Mutating a nanobody against the FDX-ACB domain of phenylalanine-tRNA ligase

The target is the FDX-ACB domain of the phenylalanine-tRNA ligase beta subunit from Synechococcus sp.

Target sequence: SPFPASDRDIAFFAPLELSVADIEKVIRQAAGPLLQSVQLFDEYRGQGVPPGQRSLAFRLVYRAPDRTLTDAEVEAAQNQVRAQLEKHFPVTLR

Starting nanobody, numbered sequentially rather than by an antibody scheme: QLQLVESGGGLVQAGGSLRLSCTASGSADFVGWFRQGPGKEREFVAVISVDDDSTYYVDSVKGRFTISRDNAKNTLYLQMNSLKSEDTAVYYCAAYKKTDSTLIVYWGKGTRVTVSS

Here is the predicted structure of the unmutated complex.
């Protein structure tokens, strides 16, 4: 695509039993067709993280093949990701 | 304190079906099924939203497993059809309650499902 990408990050606490792969699938479904990629870039356990959980941070890259995305379009997709993660999984957004 | 009791596990031949039940002693904000196969970590299977009954399934069970719940009975179900040997696991019901300051998770003791070929 000759059109630029737009990046957004999302971070949250998640139960250890919830795999990165399953989280990524929900993110992909929620973000819709504008999502080009999702990648985990930070993971930690320890102080500040509730017992039995880990802190995860993902980078979402949005792009269209035929136009430049507006901030409003990207924020709508990102808000859908936030909503679906909180709806389907016991996560705590940061 | 919320208590969860699973039932319905057992031995079944590949291609067969089982229905798991999980009865909760009270209400929760999230309910779902997890499983732990031999030598593996516990993994997500399916979840149902208490708010609108929307569902999400891990890909390996889509089209074969159906999660549902009965609010009046505080009961969560997992209908498992077309079972495969890789579905062999201890299945756990999980419930999550939000409090003002945290999220509390409750687990059942598990029910064993063994799929023979």

All structures and binding outcomes here come from computation, not experiment.

1. The interaction made by the K97V variant is predicted to gain strength over the starting design. Neither side chain keeps a contact with the target, so any effect is probably indirect. Elsewhere, the backbone of binder T55 gains a hydrogen bond to target H88, and binder Y56 gains one to target D22. K97V is carried forward.

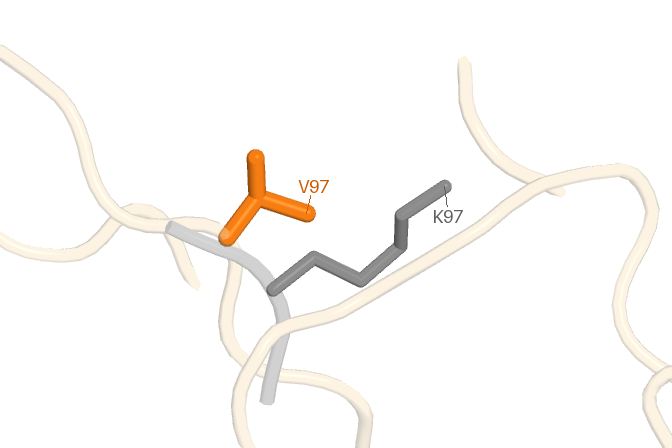
K97V, with the old side chain gray and the new one orange; target residues, blue in close-ups, are too distant to appear. Only one of the repeated predictions is pictured each time, with dashes for its possible hydrogen bonds; the text goes by what most predictions agree on, which may be fewer bonds.

2. Consider Y56L, L103S and V105Y, which together tend to leave predicted binding alone. Binder L56 loses the hydrogen bond to target D22, while S103 leaves target P90 and V91 for P51, G52 and Q53. Binder Y105 reaches target P15 and P90, but the pose shifts and binder F30 loses its packing. Gains and losses may cancel, and the candidate is set aside.

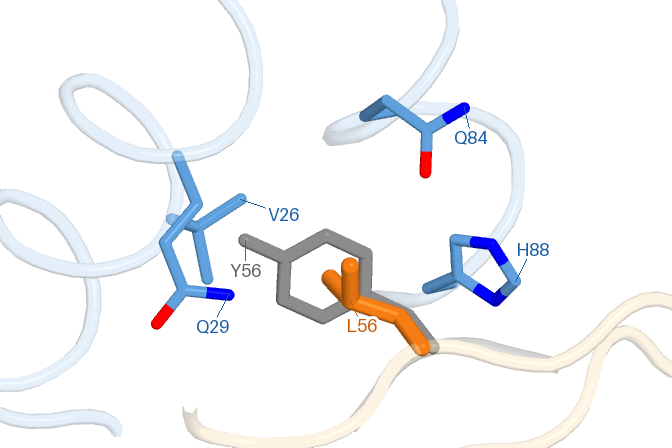
Y56L near target V26, Q29, Q84 and H88, with the old binder overlaid on the new pose.

3. Summed up in a word, the prediction for Y96W is better. Both aromatic side chains lie against target P15 and P90. Proline rings stack well on aromatic faces, and the larger indole plausibly covers these loop residues more fully. Y96W joins K97V.

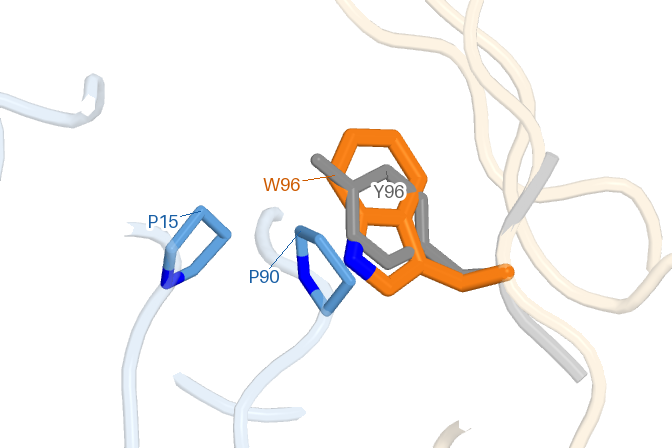
Y96W beside target P15 and P90.

4. Owing to F30W, the modelled complex weakens greatly. Binder F30 rests against target K87, F89 and P90; tryptophan keeps the last two and hydrogen-bonds to the backbone of target E86 and F89. However, the salt bridge from binder R42 to target E17 and the bond from binder T55 to target H88 disappear. The bulkier ring may unsettle the wider fit, so F30 stays.

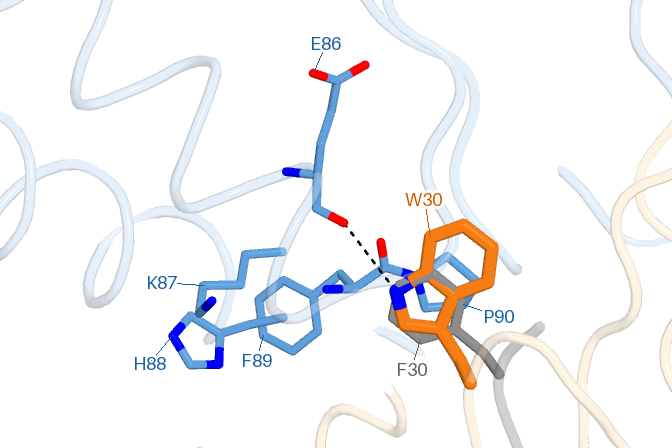
F30W with target residues E86 through P90.

5. After F30K and W96F, the binder is expected to hold the target about as tightly as the best design so far does. Binder K30 still lies against target F89 and P90 and adds hydrogen bonds to the backbone of target E86 and K87. Binder F96 keeps both proline contacts, but Y56 loses target D22. Position 30 apparently need not be aromatic, though neither mutation is kept.

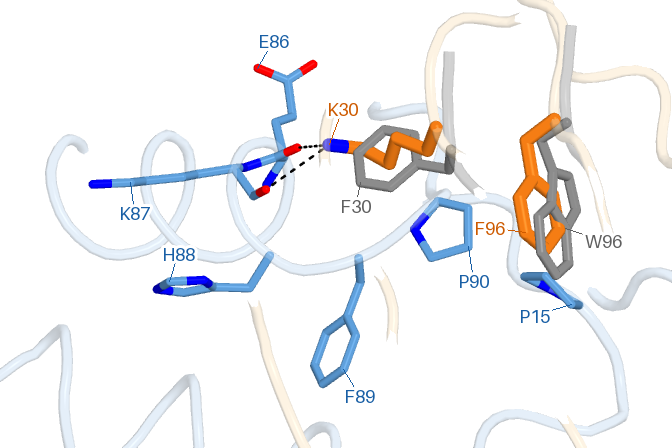
F30K and W96F with target P15 and E86 through P90.

6. Here W96A is examined. Predicted binding is diminished by it. Alanine loses target P15 and only grazes P90, supporting the idea that these prolines favor a broad ring. W96 stays.

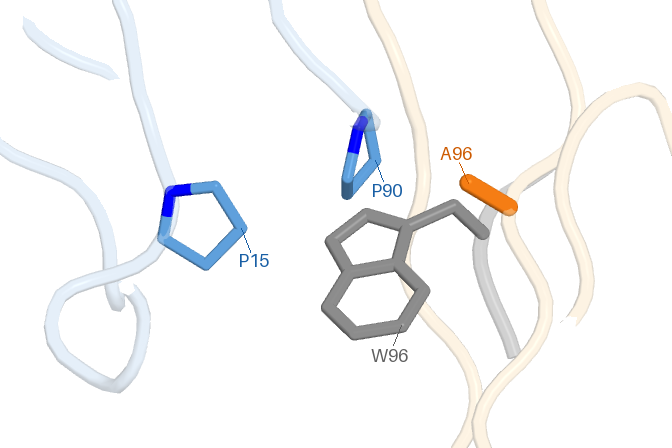
W96A beside target P15 and P90.

7. The interaction made by the F30H variant loses computed strength against the best design so far. Histidine keeps target F89 and P90 but gives up K87 without gaining a hydrogen bond. The pose shifts, and binder F34 and R42 both lose target E17. A polar ring lacking partners may be a poor trade here, and the mutation is dropped.

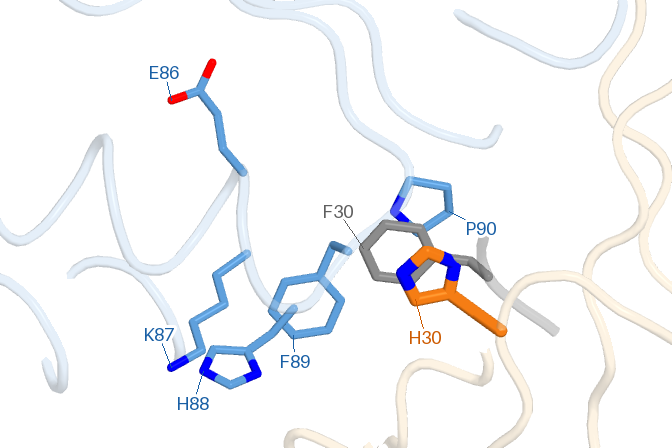
F30H with target residues E86 through P90.

8. Consider S54D, which tends to worsen predicted binding. Serine simply rests against target K87, whereas aspartate adds a salt bridge to it and a hydrogen bond to target H88. Meanwhile, binder T55 and Y56 lose their bonds to target H88 and D22, respectively. Those losses may outweigh the charge pairing, so S54 stays.

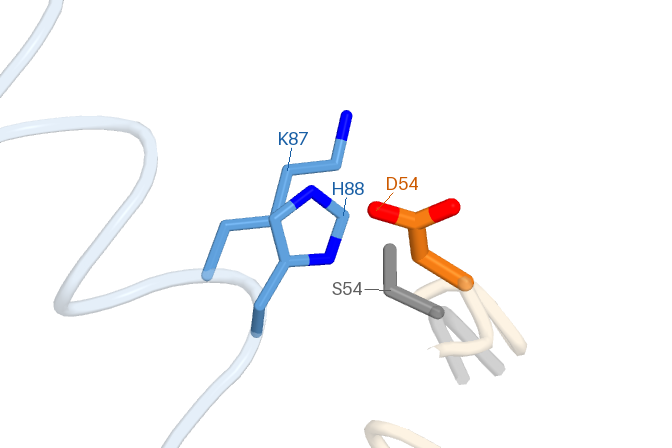
S54D beside target K87 and H88.

9. For V47W, S54W and L103M together, the prediction in brief is far worse. Binder W47 presses against target L18, F89 and P90, where valine makes little contact. Binder W54 trades target K87 for H88 and F89, and binder M103 loses target V91. Binder F44 and T55 also lose contacts. Crowding is plausible, but no single mutation can be blamed, and all are dropped.

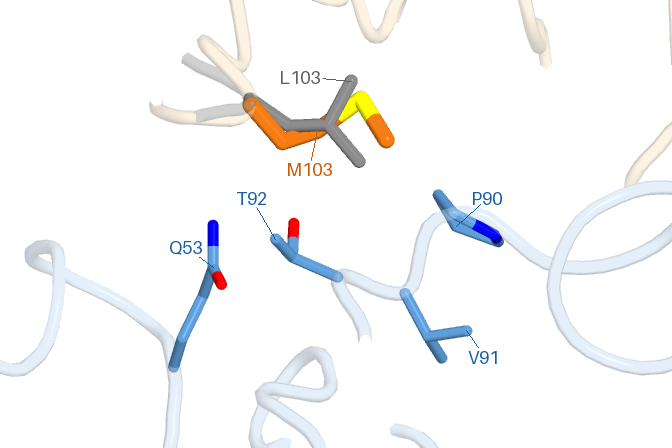
L103M with target Q53, P90, V91 and T92.

10. Owing to F30I and S54Q, the complex is predicted to weaken. Both positions exchange target K87 for H88, and binder Q54 hydrogen-bonds to target Q84. Binder T55 and Y56 lose their hydrogen bonds, and W96 slips off target P15, which may explain the decline. Neither mutation is kept.

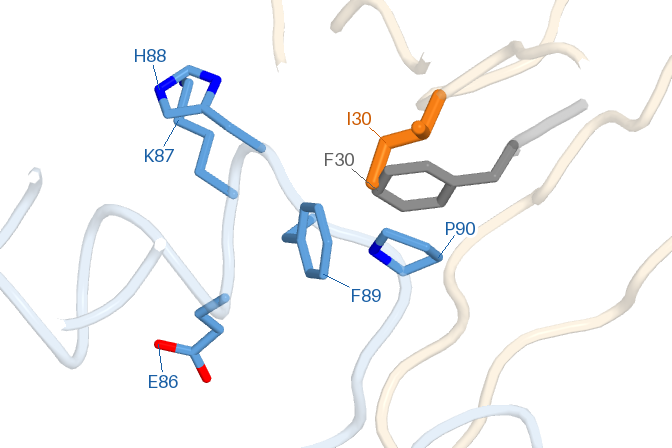
F30I with target residues E86 through P90.

11. After V105F, the modelled binder holds the target more loosely than the best design so far does. Valine only brushes target P51, while phenylalanine reaches P15. That gain seems too small to repay the loss of contacts from binder F30 and S54 to target K87 and from binder T55 to target H88. V105 stays.

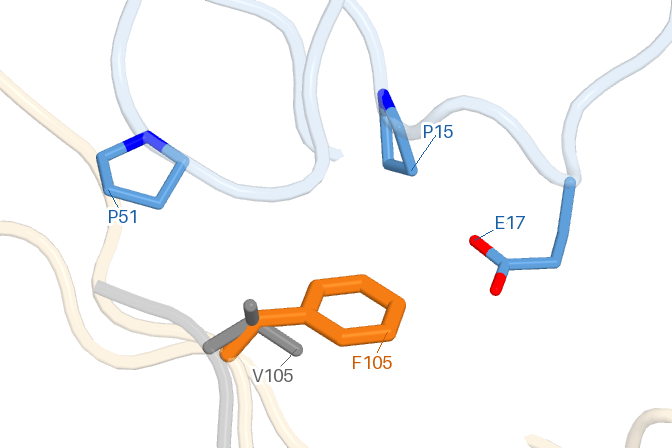
V105F with target P15, E17 and P51.

12. Here L103S is examined alone. It diminishes computed binding. The backbone hydrogen bond to target Q53 survives, but leucine's nonpolar contact with target P90 and V91 goes, as does the bond from binder T55 to target H88. New contacts from binder K98 and T102 apparently fail to compensate, and the candidate is set aside.

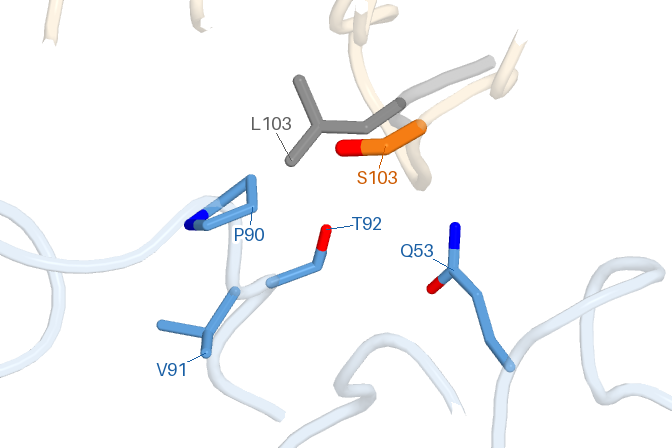
L103S with target Q53, P90, V91 and T92.

13. The interaction made by the variant with A28T, L103T and I104Y is predicted to lose strength against the best design so far. Binder positions 28 and 104 have no lasting target contact before or after. Binder T103 only skims target Q53 and P90, losing leucine's packing and backbone bond, and the pose shifts. The separate effects are unresolved, and all three mutations are dropped.

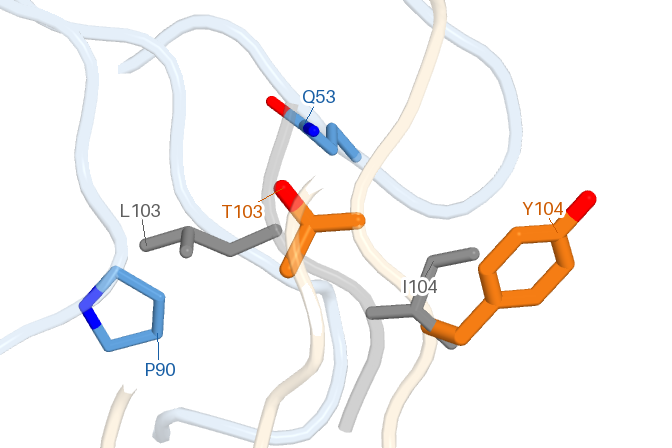
L103T and I104Y near target Q53 and P90, with the old binder overlaid on the new pose.

14. Consider S49N with L103S, a pair that tends to improve predicted binding. Binder S49 hardly reaches target K87, whereas the longer asparagine hydrogen-bonds to its backbone. Binder S103 trades nonpolar packing for another bond to target Q53, and binder D52 gains a salt bridge with target K87. Candidate 12 differs only in lacking S49N, so the asparagine appears responsible for the gain. Both mutations are carried forward.

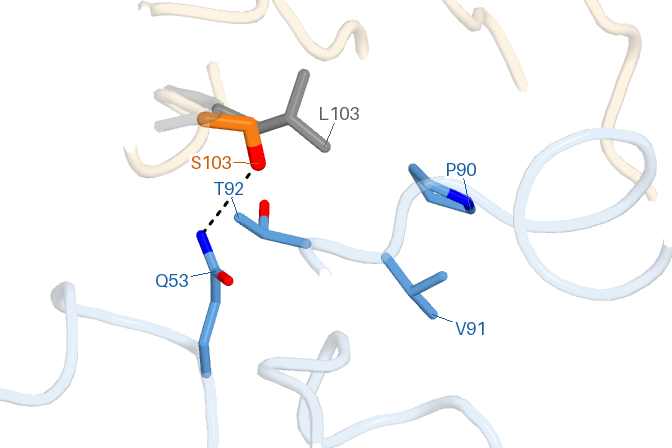
L103S beside target Q53 and P90 through T92.

15. In a word, the computed verdict on F30H, T102I and V105Q is better. Unlike in candidate 7, binder H30 hydrogen-bonds to the backbone of target E86, K87 and F89 while still lying against F89 and P90. Replacing residues with marginal contact, binder I102 meets target F13 and P50, and binder Q105 bonds to the backbone of target G52. Binder K98 also gains a salt bridge with target E86, and binder S103 bonds to target T92. Histidine may suit this new setting, but the credit cannot be divided. All three are kept.

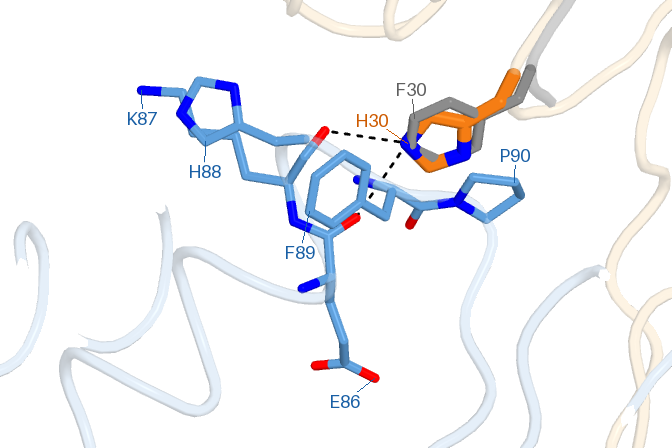
F30H beside target E86, K87, H88, F89 and P90.

16. Owing to D29K and V31M, the modelled complex strengthens slightly. Neither original residue has a steady target contact, nor does binder M31, while K29 just reaches target E86. Swapping negative charge for positive near that glutamate may help, but the contacts explain little. Both mutations are kept.

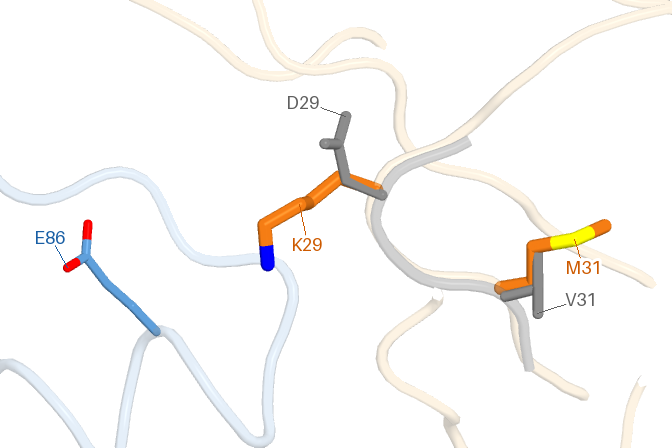
D29K and V31M with target E86.

17. After Y56N and W96I, the binder is expected to hold the target far more loosely than the best design so far does. No reliable pose emerges, so the new contacts are unknown. Beforehand, binder Y56 covers target D22, V26 and F89, and binder W96 covers target P15 and P90. Removing both rings plausibly strips away key support, and the candidate is dropped.

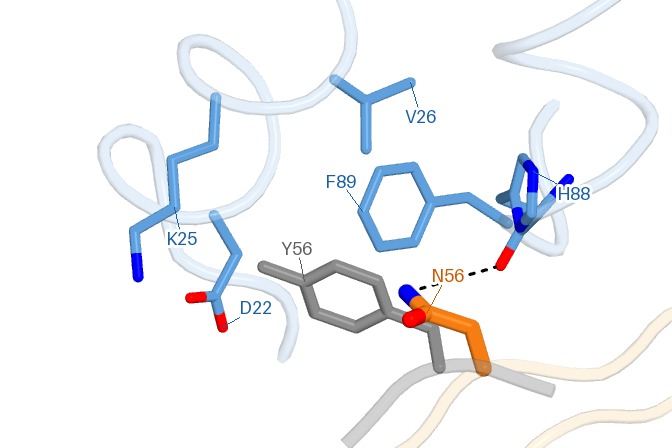
Y56N with target D22, K25, V26, H88 and F89.

18. Here S101E, I102G and S103T are examined. Predicted binding is essentially unaffected by them. Binder position 101 loses a faint touch on target T92, and G102 gives up target P50. Binder T103 retains bonds to target Q53 and T92, though its backbone bond to T92 goes. This binder loop seems fairly tolerant, but the mutations are not kept.

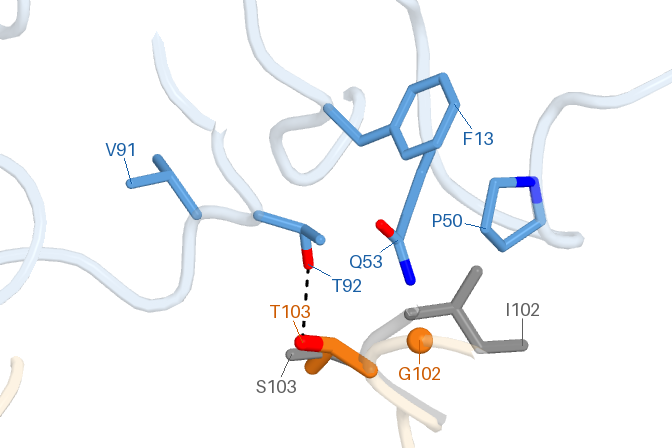
S103T and I102G with target F13, P50, Q53, V91 and T92.

19. The interaction made by the variant with S103L and Q105D roughly keeps the computed strength of the best design so far. Leucine regains target P90 and V91 at the cost of the bonds to T92. Binder D105 loses target G52, and the salt bridge from binder K98 to target E86 disappears. Restored packing may balance the lost polar contacts, and neither mutation is adopted.

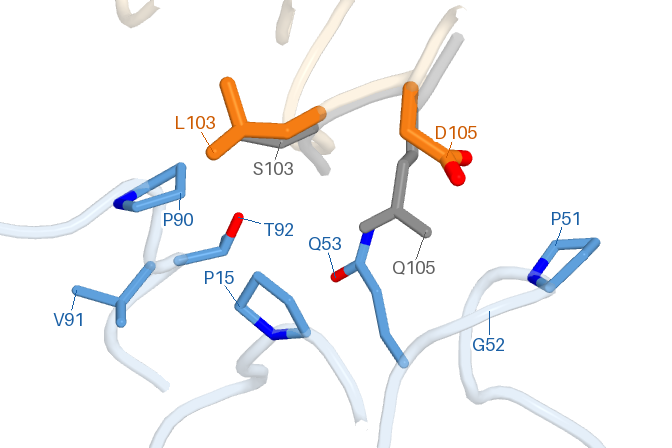
S103L and Q105D with target P15, P51 through Q53, and P90 through T92.

The best design overall is candidate 16, carrying D29K, F30H, V31M, S49N, Y96W, K97V, T102I, L103S and V105Q. It is predicted to bind far better than the starting design, and its interface is modelled with confidence.

Final sequence: QLQLVESGGGLVQAGGSLRLSCTASGSAKHMGWFRQGPGKEREFVAVINVDDDSTYYVDSVKGRFTISRDNAKNTLYLQMNSLKSEDTAVYYCAAWVKTDSISIQYWGKGTRVTVSS

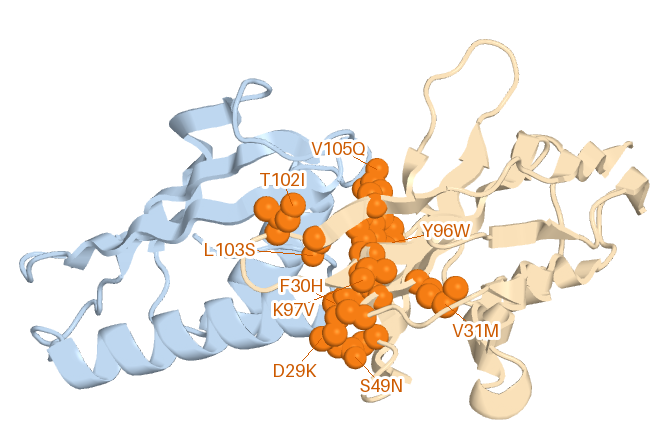
The final complex, with the target pale blue, the binder pale orange and the side chains that differ from the start as orange spheres.

For this target, the predictions favor aromatic anchors combined with hydrogen bonds to loop backbone. Binder position 96 does best with a broad ring, such as tryptophan, over target P15 and P90. Binder Y56 supplies both a ring and a hydrogen bond at the target helix bearing D22 and V26. Along target E86 through P90, the favored arrangement is asparagine at binder position 49 and a moderately sized side chain at 30, with histidine succeeding only in a combination where it finds backbone partners.

At binder position 103, the predictions accept either leucine against target P90 and V91 or, in a suitable setting, a small hydroxyl residue bonding to target Q53 and T92. They prefer valine to lysine at binder position 97, despite its lack of contact. Binder F34, R42 and W107 around target E17, and binder D59 paired with target K25, complete the interface but are untested by mutation.

The predictions disfavor alanine at binder position 96, removing the rings at 56 and 96 together, tryptophan at 30, aspartate at 54, phenylalanine at 105, and the combination with tryptophans at 47 and 54. A new local contact often fails to pay when established ones are lost elsewhere.